The target is a SUKH-4 immunity protein from an actinomycete toxin-antitoxin system. Its binding site combines a hydrophobic helical face, loops with exposed backbone, and several charged side chains. The binder is a 112-residue nanobody.

Target sequence: MPTREQYLELWGEDNTVVPPLAEWRSSFSAPSSAWPEVDLLPLDMSVAFTAYLDGEYELFDQFEVRYEEEGDSQVFVILGKQPGTATNFFALDPDTGIVHLMDPEAVTLEQVNASYAVFMEFLYRFAQFVEADDGEETRPARAEVLEQELRVLDPTAFADREHYWPMLMMLLKGEL

Starting nanobody: EVQLVESGGGLVQAGGSLRLSCVASGIIDGLFFMAWYRQPPGNERDWVATILGKITNHADSVKGRFTVSRDNAKNTLYLQMNSLEPEDTATYYCWDFGRRIWGQGTLVTVSS

Predicted complex (target, then binder):
Amino acid sequence: MPTREQYLELWGEDNTVVPPLAEWRSSFSAPSSAWPEVDLLPLDMSVAFTAYLDGEYELFDQFEVRYEEEGDSQVFVILGKQPGTATNFFALDPDTGIVHLMDPEAVTLEQVNASYAVFMEFLYRFAQFVEADDGEETRPARAEVLEQELRVLDPTAFADREHYWPMLMMLLKGEL
Amino acid sequence: EVQLVESGGGLVQAGGSLRLSCVASGIIDGLFFMAWYRQPPGNERDWVATILGKITNHADSVKGRFTVSRDNAKNTLYLQMNSLEPEDTATYYCWDFGRRIWGQGTLVTVSS
């Protein structure tokens, strides 16, 4: 796991926000392994993630999604969104710690990472990869290495090849 | 809500150049994860080039000849096509990965 100093060096202090991790640890049912030791979230990772939201949605707000099947509902916490979309949110499930990509208007849901902690590590490693990018000649080979590392960290992120991380890795490997 | 409209296609001789544009309209917070695809007559749609933030990729068949770029002030995606070959004849489409929408396409015909 990266240190707080490594996060600040990569992101810059002005490009980070402090989530209410202490509150989440004490009030959410998610296992303790879901939480990272470092309390930083990047505001803008221009290629993969942004914490900048529209005015009617606020970072770390909770919202409810109702499922048609059996009338169940679920509460999520907004972490950020997929850049270039209005409402395709990265959403934390407070009961499990799982991070999803979710559009409440289209009522779509896909798993991104098994926990908030591993989502943070994916963001960090992806940002390092982007910062070290040399262009198209070396990117596919470097992306193969990164993908193998990410699969070890969270194999569930790769269970469906049309999900978020697999699609980004296909791009970096020159397959998109 | 958001629409993508390609333009800039036409008839050009082999060795020539064209610049395609894909303009996004509607409520938009930027062009971010975008691609160009092309469909040659009677064939399947093929990937041409992708842009994700500062990262660009080009299909091997167009590397060194085509360049994808973006101007977010104009909500416009570009494809600069140089050294055109008859095999580049196709309808060119832009695709937005985040919004999952296609443009309607612009026809490029390269004559020998």

Numbering runs sequentially along each chain rather than by an antibody scheme. At the start, the nanobody's CDR1 loop reaches target Val47, Lys81 and Leu171, CDR2 meets target Glu136 and Arg139, and CDR3 touches target Gly84 and Met167. All structures and effects here are computational predictions, judged at the interface rather than measured. Each mutant is compared with the reference, the best design so far.

## Mutant 1: T56G, R99N

The predicted verdict on T56G with R99N is improved binding. In CDR2, Gly56 keeps threonine's hydrogen bond to target Arg139, which needs only the binder's backbone. In CDR3, Asn99 bonds to the backbone of target Gly84, as arginine does. Smaller residues do the same jobs, so the contacts do not explain the gain. Both swaps enter the reference.

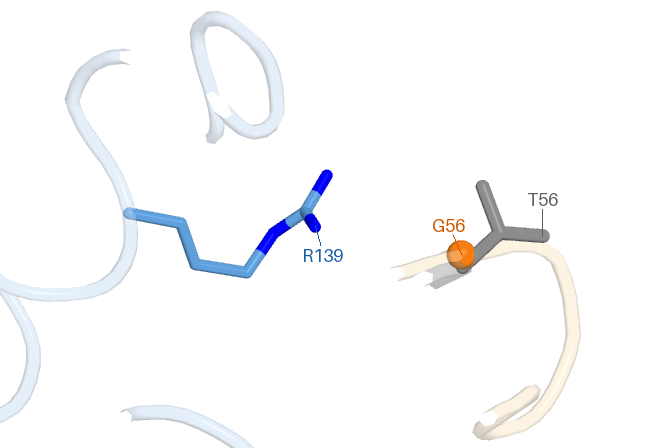
T56G beside target Arg139, with the old side chain in gray, the new residue in orange and the target in blue. These views use one predicted model apiece and draw its polar contacts as dashes; only those that persist from model to model count as bonds in the text.

## Mutant 2: L52V, N57D

Once L52V and N57D are made in CDR2, the modelled interaction is undermined. The shorter Val52 keeps target Val47 but loses Leu172. Binder Asn57 hydrogen-bonds to target Arg139 and the backbone of Leu171 and Leu172. Aspartate forms a salt bridge with Arg139, but loses the backbone bonds and approaches the target's negative Glu136. Asparagine's amide, which can donate hydrogen bonds, probably fits better.

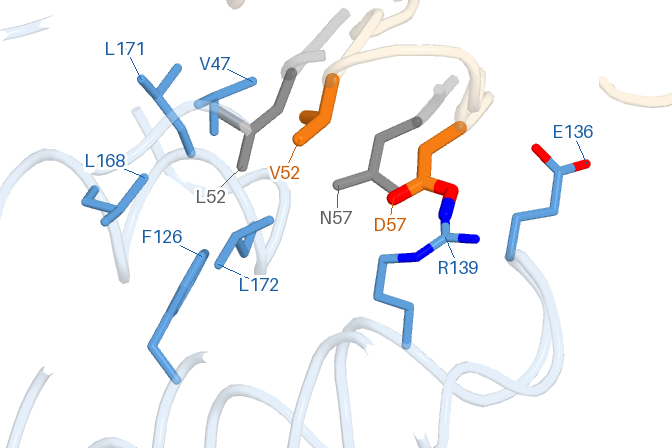
N57D and L52V among target Val47, Glu136, Arg139, Leu171 and Leu172.

## Mutant 3: F33Y, R100H

Where F33Y and R100H are made, predicted affinity is about the same. In CDR1, Tyr33 rests on target Leu168 and Leu171 just as phenylalanine does. In CDR3, His100 gives up arginine's bond to the backbone of target Glu162, and binder Tyr37 and Trp95 lose packing. These losses appear tolerable, but neither swap is kept.

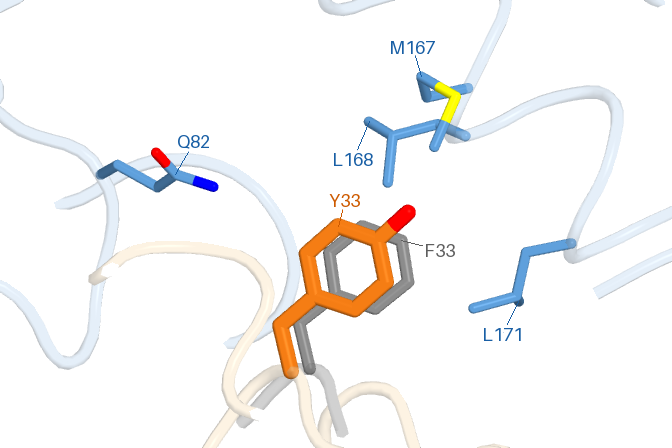
F33Y near target Met167, Leu168 and Leu171.

## Mutant 4: I28V, G98R

I28V with G98R is expected to leave the nanobody far less able to bind. Position 28 in CDR1 only grazes the target with either residue. In CDR3, Gly98 lightly touches target Gln82, Thr85 and Asn88, whereas arginine presses against the first two and bonds to the Pro83 backbone. Elsewhere one bond appears, but binder Tyr37, Asn57 and Trp95 lose contacts, suggesting that the added bulk shifts the nanobody.

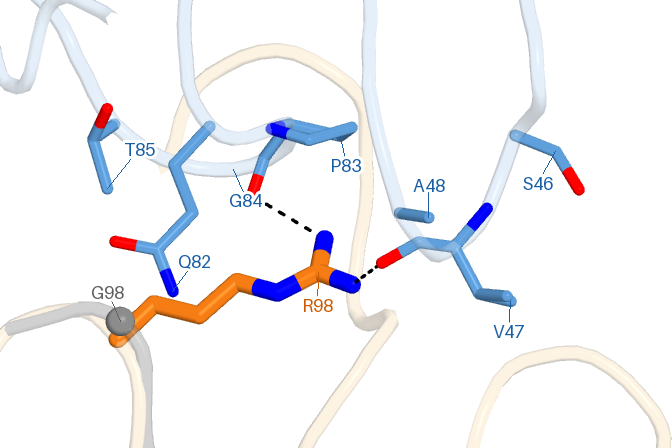
G98R beside target Gln82, Pro83, Gly84 and Thr85.

## Mutant 5: F32K, T50I

The F32K, T50I mutant shows poorer predicted binding. In CDR1, the Phe32 ring lies against target Ser46 and Pro83, while lysine merely brushes Ser46 and Val47. In CDR2, Ile50 keeps threonine's contact with target Leu171, although binder Asn57 loses its bond there. Removing the ring's flat packing surface is a plausible cause, but either swap may contribute.

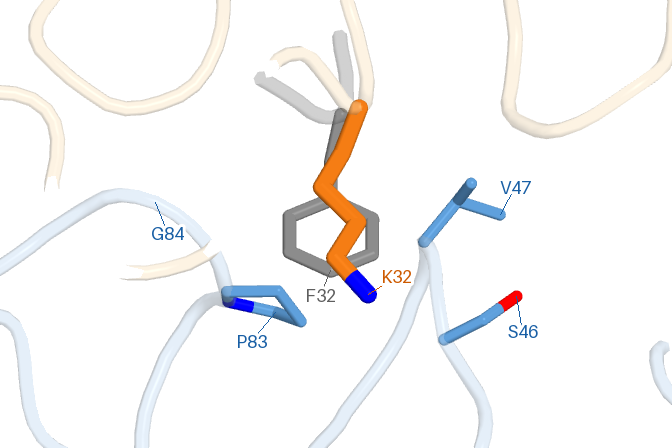
F32K near target Ser46, Val47, Pro83 and Gly84.

## Mutant 6: F33I, F97L

The F33I, F97L mutant should, by prediction, bind about as well as the reference. Binder position 33 trades target Leu168 and Leu171 for Val47. In CDR3, Leu97 retains target Met167 and Leu171 but loses phenylalanine's reach to Tyr164. Smaller hydrophobic side chains seem adequate on this nonpolar surface. The reference stays.

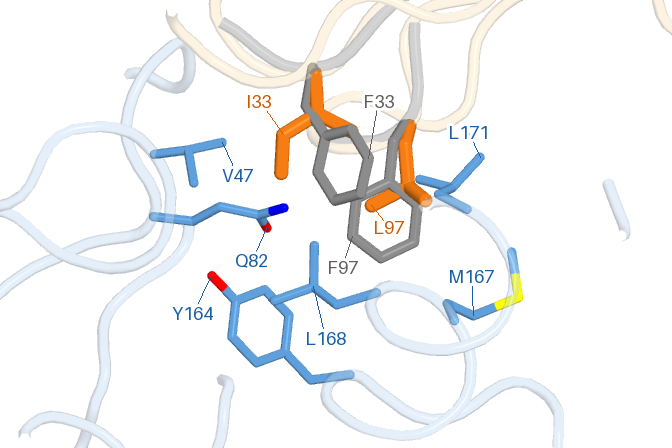
F97L and F33I among target Val47, Tyr164, Met167, Leu168 and Leu171.

## Mutant 7: I28T, H58Y

The computed verdict on I28T with H58Y is worsened binding. Binder Thr28 turns a faint contact with target Asp54 into a hydrogen bond. In CDR2, His58 bonds to target Glu136 through both backbone and side chain, whereas tyrosine only leans on it. That loss probably outweighs the new bond.

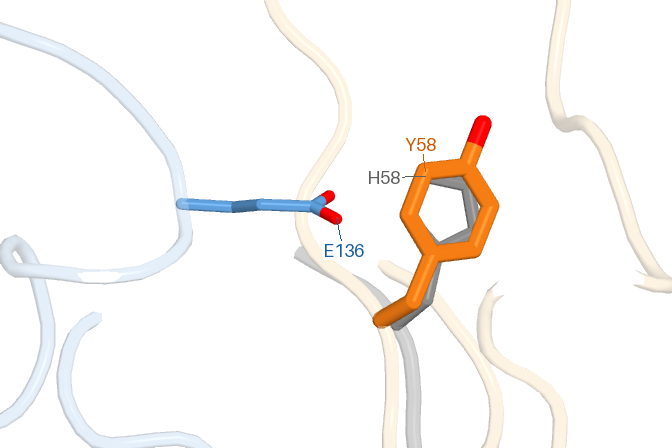
H58Y beside target Glu136.

## Mutant 8: I27L, T50R

Once I27L and T50R are made, the predicted interaction is severely weakened. Position 27 in CDR1 skims target Gly84 before and after. Binder Arg50 still packs against target Leu171 and adds a bond to its backbone, but binder Asn57 loses its bonds to Leu171 and Leu172. The long arginine may displace a better partner.

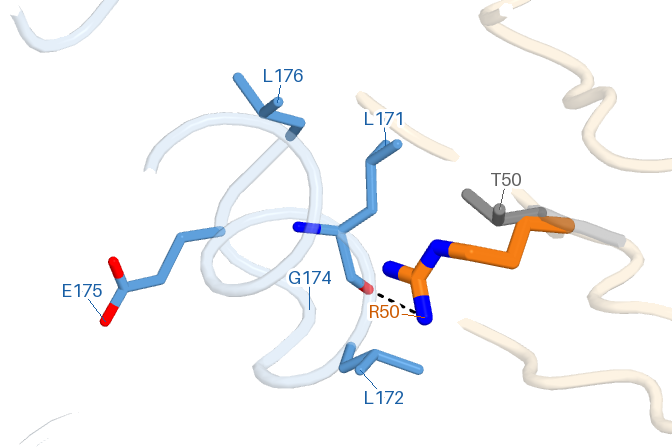
T50R near target Leu171, Leu172, Gly174 and Leu176.

## Mutant 9: G30P, T50R

Where G30P and T50R are made, predicted affinity falls sharply. In the reference, Gly30 in CDR1 grazes target Gly84 and binder Thr50 sits against target Leu171. The mutant cannot be placed reliably, so its contacts are unknown. Arginine again looks suspect, and proline may also restrict the loop's shape.

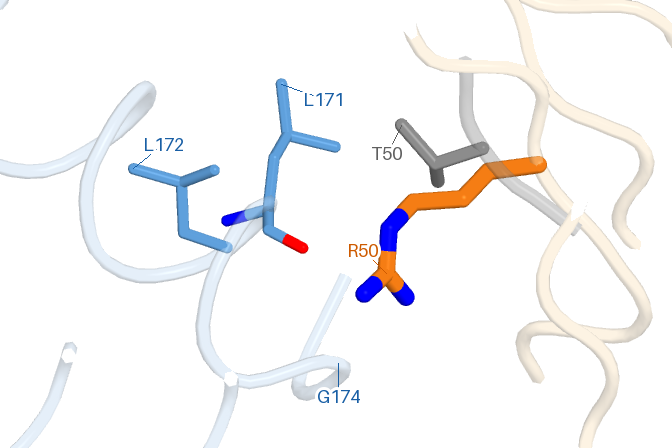
T50R with target Leu171, Leu172 and Gly174.

## Mutant 10: D29Y, L52N

D29Y with L52N is expected to leave the nanobody much less able to bind. Asp29 in CDR1 forms a salt bridge with target Lys81 and bonds to the Gly84 backbone. Tyrosine replaces both with packing against target Asp54, Thr85 and Ala86. The binder's polar Asn52 hardly reaches target Val47 and Leu172, which leucine covers, and binder Gly56 and Asn57 lose hydrogen bonds. Both swaps plausibly remove well-matched chemistry.

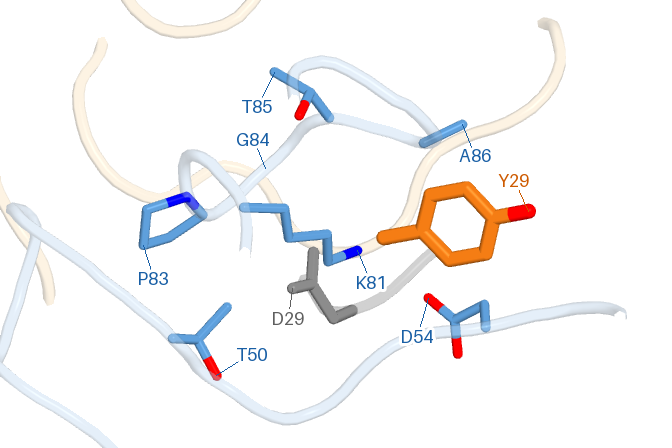
D29Y among target Asp54, Lys81, Gly84, Thr85 and Ala86.

## Mutant 11: N57D, F97P

The N57D, F97P mutant shows far poorer computed binding. Binder Asp57 again gives up bonds to the target backbone for a salt bridge with Arg139, close to the like-charged Glu136. Binder Pro97 keeps target Leu171 but loses Tyr164 and Met167, and binder Trp95 also loses packing. Uncovering the helix likely compounds the aspartate's cost.

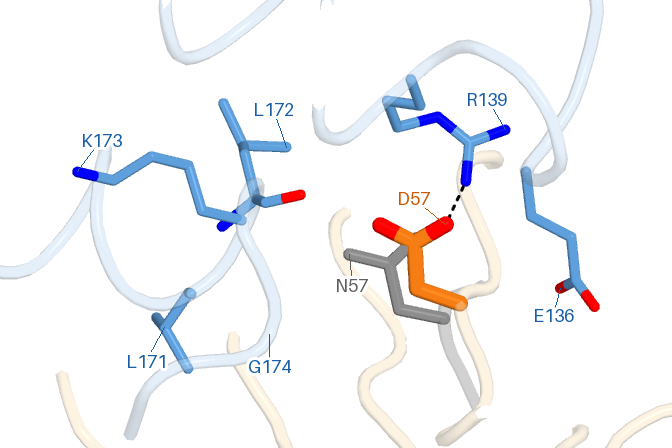
N57D near target Glu136, Arg139, Leu171 and Leu172.

## Mutant 12: F33V, F97W

The F33V, F97W mutant is predicted to bind more tightly than the reference. Binder Val33 releases target Leu168, keeps Leu171 and picks up Val47. The binder's larger Trp97 takes over Leu168 while retaining target Tyr164, Met167 and Leu171. Valine may make room for the broad indole ring, though neither swap is tested alone. Both are carried forward.

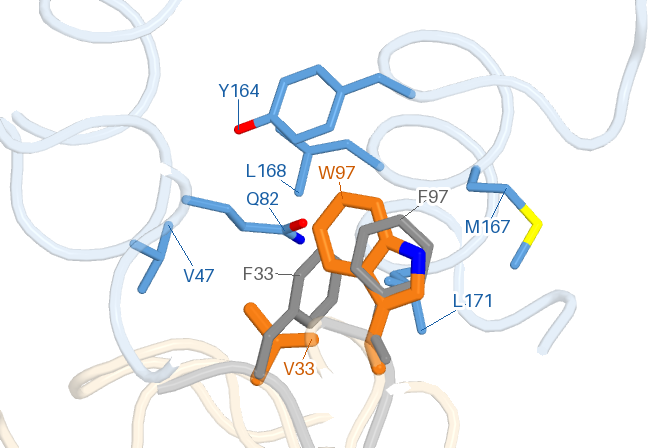
F97W and F33V among target Val47, Tyr164, Met167, Leu168 and Leu171.

## Mutant 13: T50V, G98D

For T50V with G98D, the predicted verdict is weaker binding. Binder position 50 now makes only slight contact, as either threonine or valine. Binder Gly98 bonds through its backbone to target Asn88, while aspartate engages target Gln82 instead. As with arginine, a side chain here may disturb a fit that glycine allows.

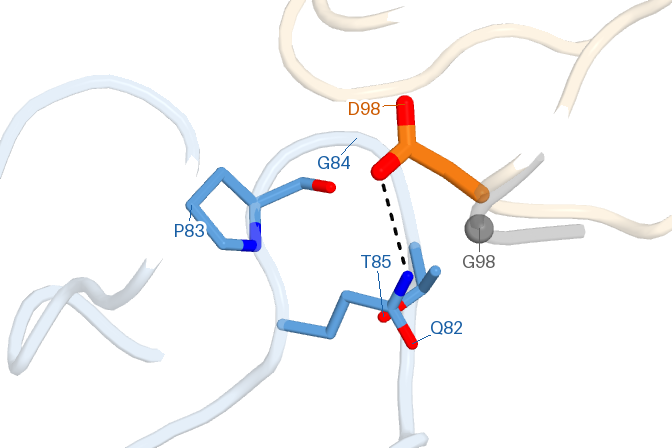
G98D beside target Gln82, Pro83, Gly84 and Thr85.

## Mutant 14: F32Y, I55R

Once F32Y and I55R are made, the modelled interaction is strengthened. Binder Tyr32 loses target Ser46 but keeps a ring against Val47, Pro83 and Gly84. In CDR2, Arg55 preserves isoleucine's packing with target Arg139 and adds a salt bridge to target Asp133. That pairing may outweigh repulsion between the arginines, though tyrosine's share is unknown. Both swaps join the reference.

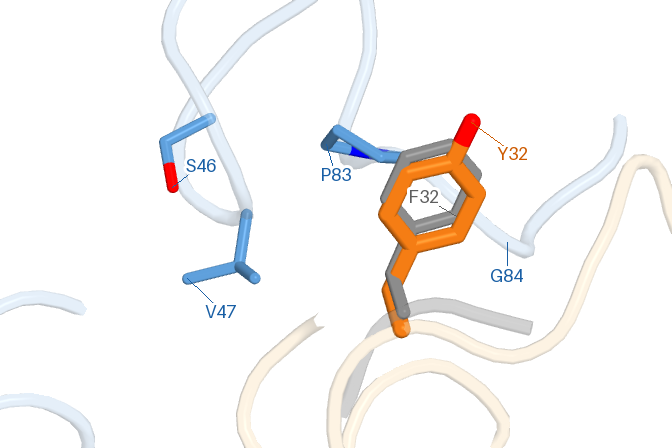
F32Y near target Ser46, Val47, Pro83 and Gly84.

## Mutant 15: W97S, N99R

Where W97S and N99R are made, predicted affinity drops steeply. In the reference, binder Trp97 spans the target's hydrophobic helix and Asn99 bonds to target Gly84. The mutant has no dependable modelled position for comparison. Since the starting design accommodates Arg99, replacing tryptophan with small, polar serine is the likelier cause.

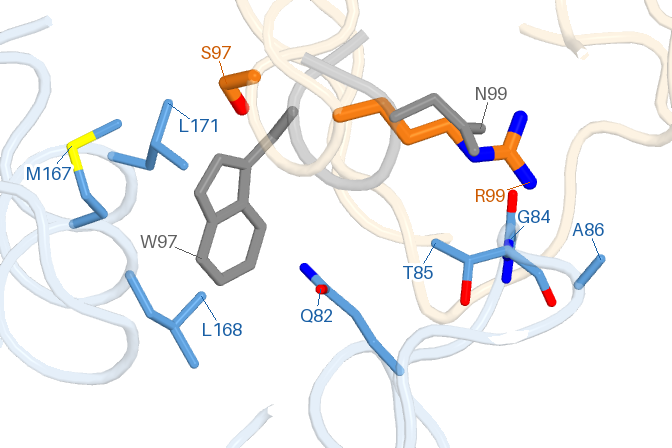
W97S and N99R laid onto the reference's pose, near target Gly84, Met167, Leu168 and Leu171.

## What the target wants

The best design is mutant 14, which carries F32Y, F33V, I55R, T56G, F97W and R99N. Its interface is modelled with confidence, and it is predicted to bind far better than the start.

Final nanobody: EVQLVESGGGLVQAGGSLRLSCVASGIIDGLYVMAWYRQPPGNERDWVATILGKRGNHADSVKGRFTVSRDNAKNTLYLQMNSLEPEDTATYYCWDWGNRIWGQGTLVTVSS

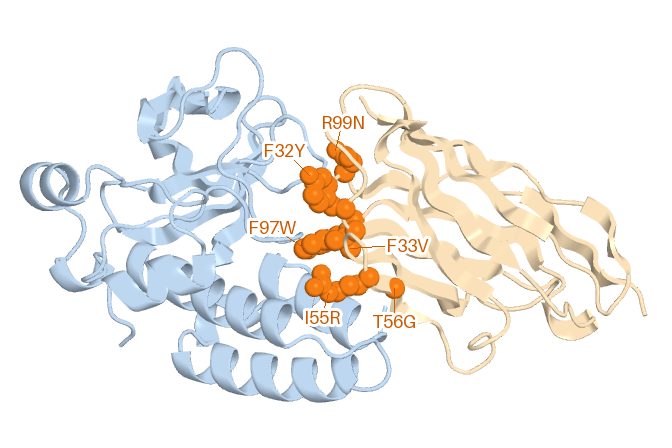
The final complex, with the target pale blue, the binder pale orange and the changed side chains as orange spheres.

Because swaps come in pairs, preferences at single positions are inferences. The predictions favor hydrophobic cover for the target helix from Tyr164 to Leu172, best supplied here by binder Trp97 with Val33 and Leu52. They also favor an aromatic ring at binder position 32, against target Val47 and Pro83.

Around this core they favor specific polar partners: binder Asp29 for target Lys81, binder Arg55 for target Asp133, binder His58 for target Glu136, and the binder's neutral Asn57 for target Arg139 and the backbone of Leu171 and Leu172.

They disfavor binders with aspartate at 57, arginine at 50, a charged side chain in place of Gly98, or proline or serine at 97. In these models, a new hydrogen bond or salt bridge seldom pays when it comes at the expense of established backbone bonds.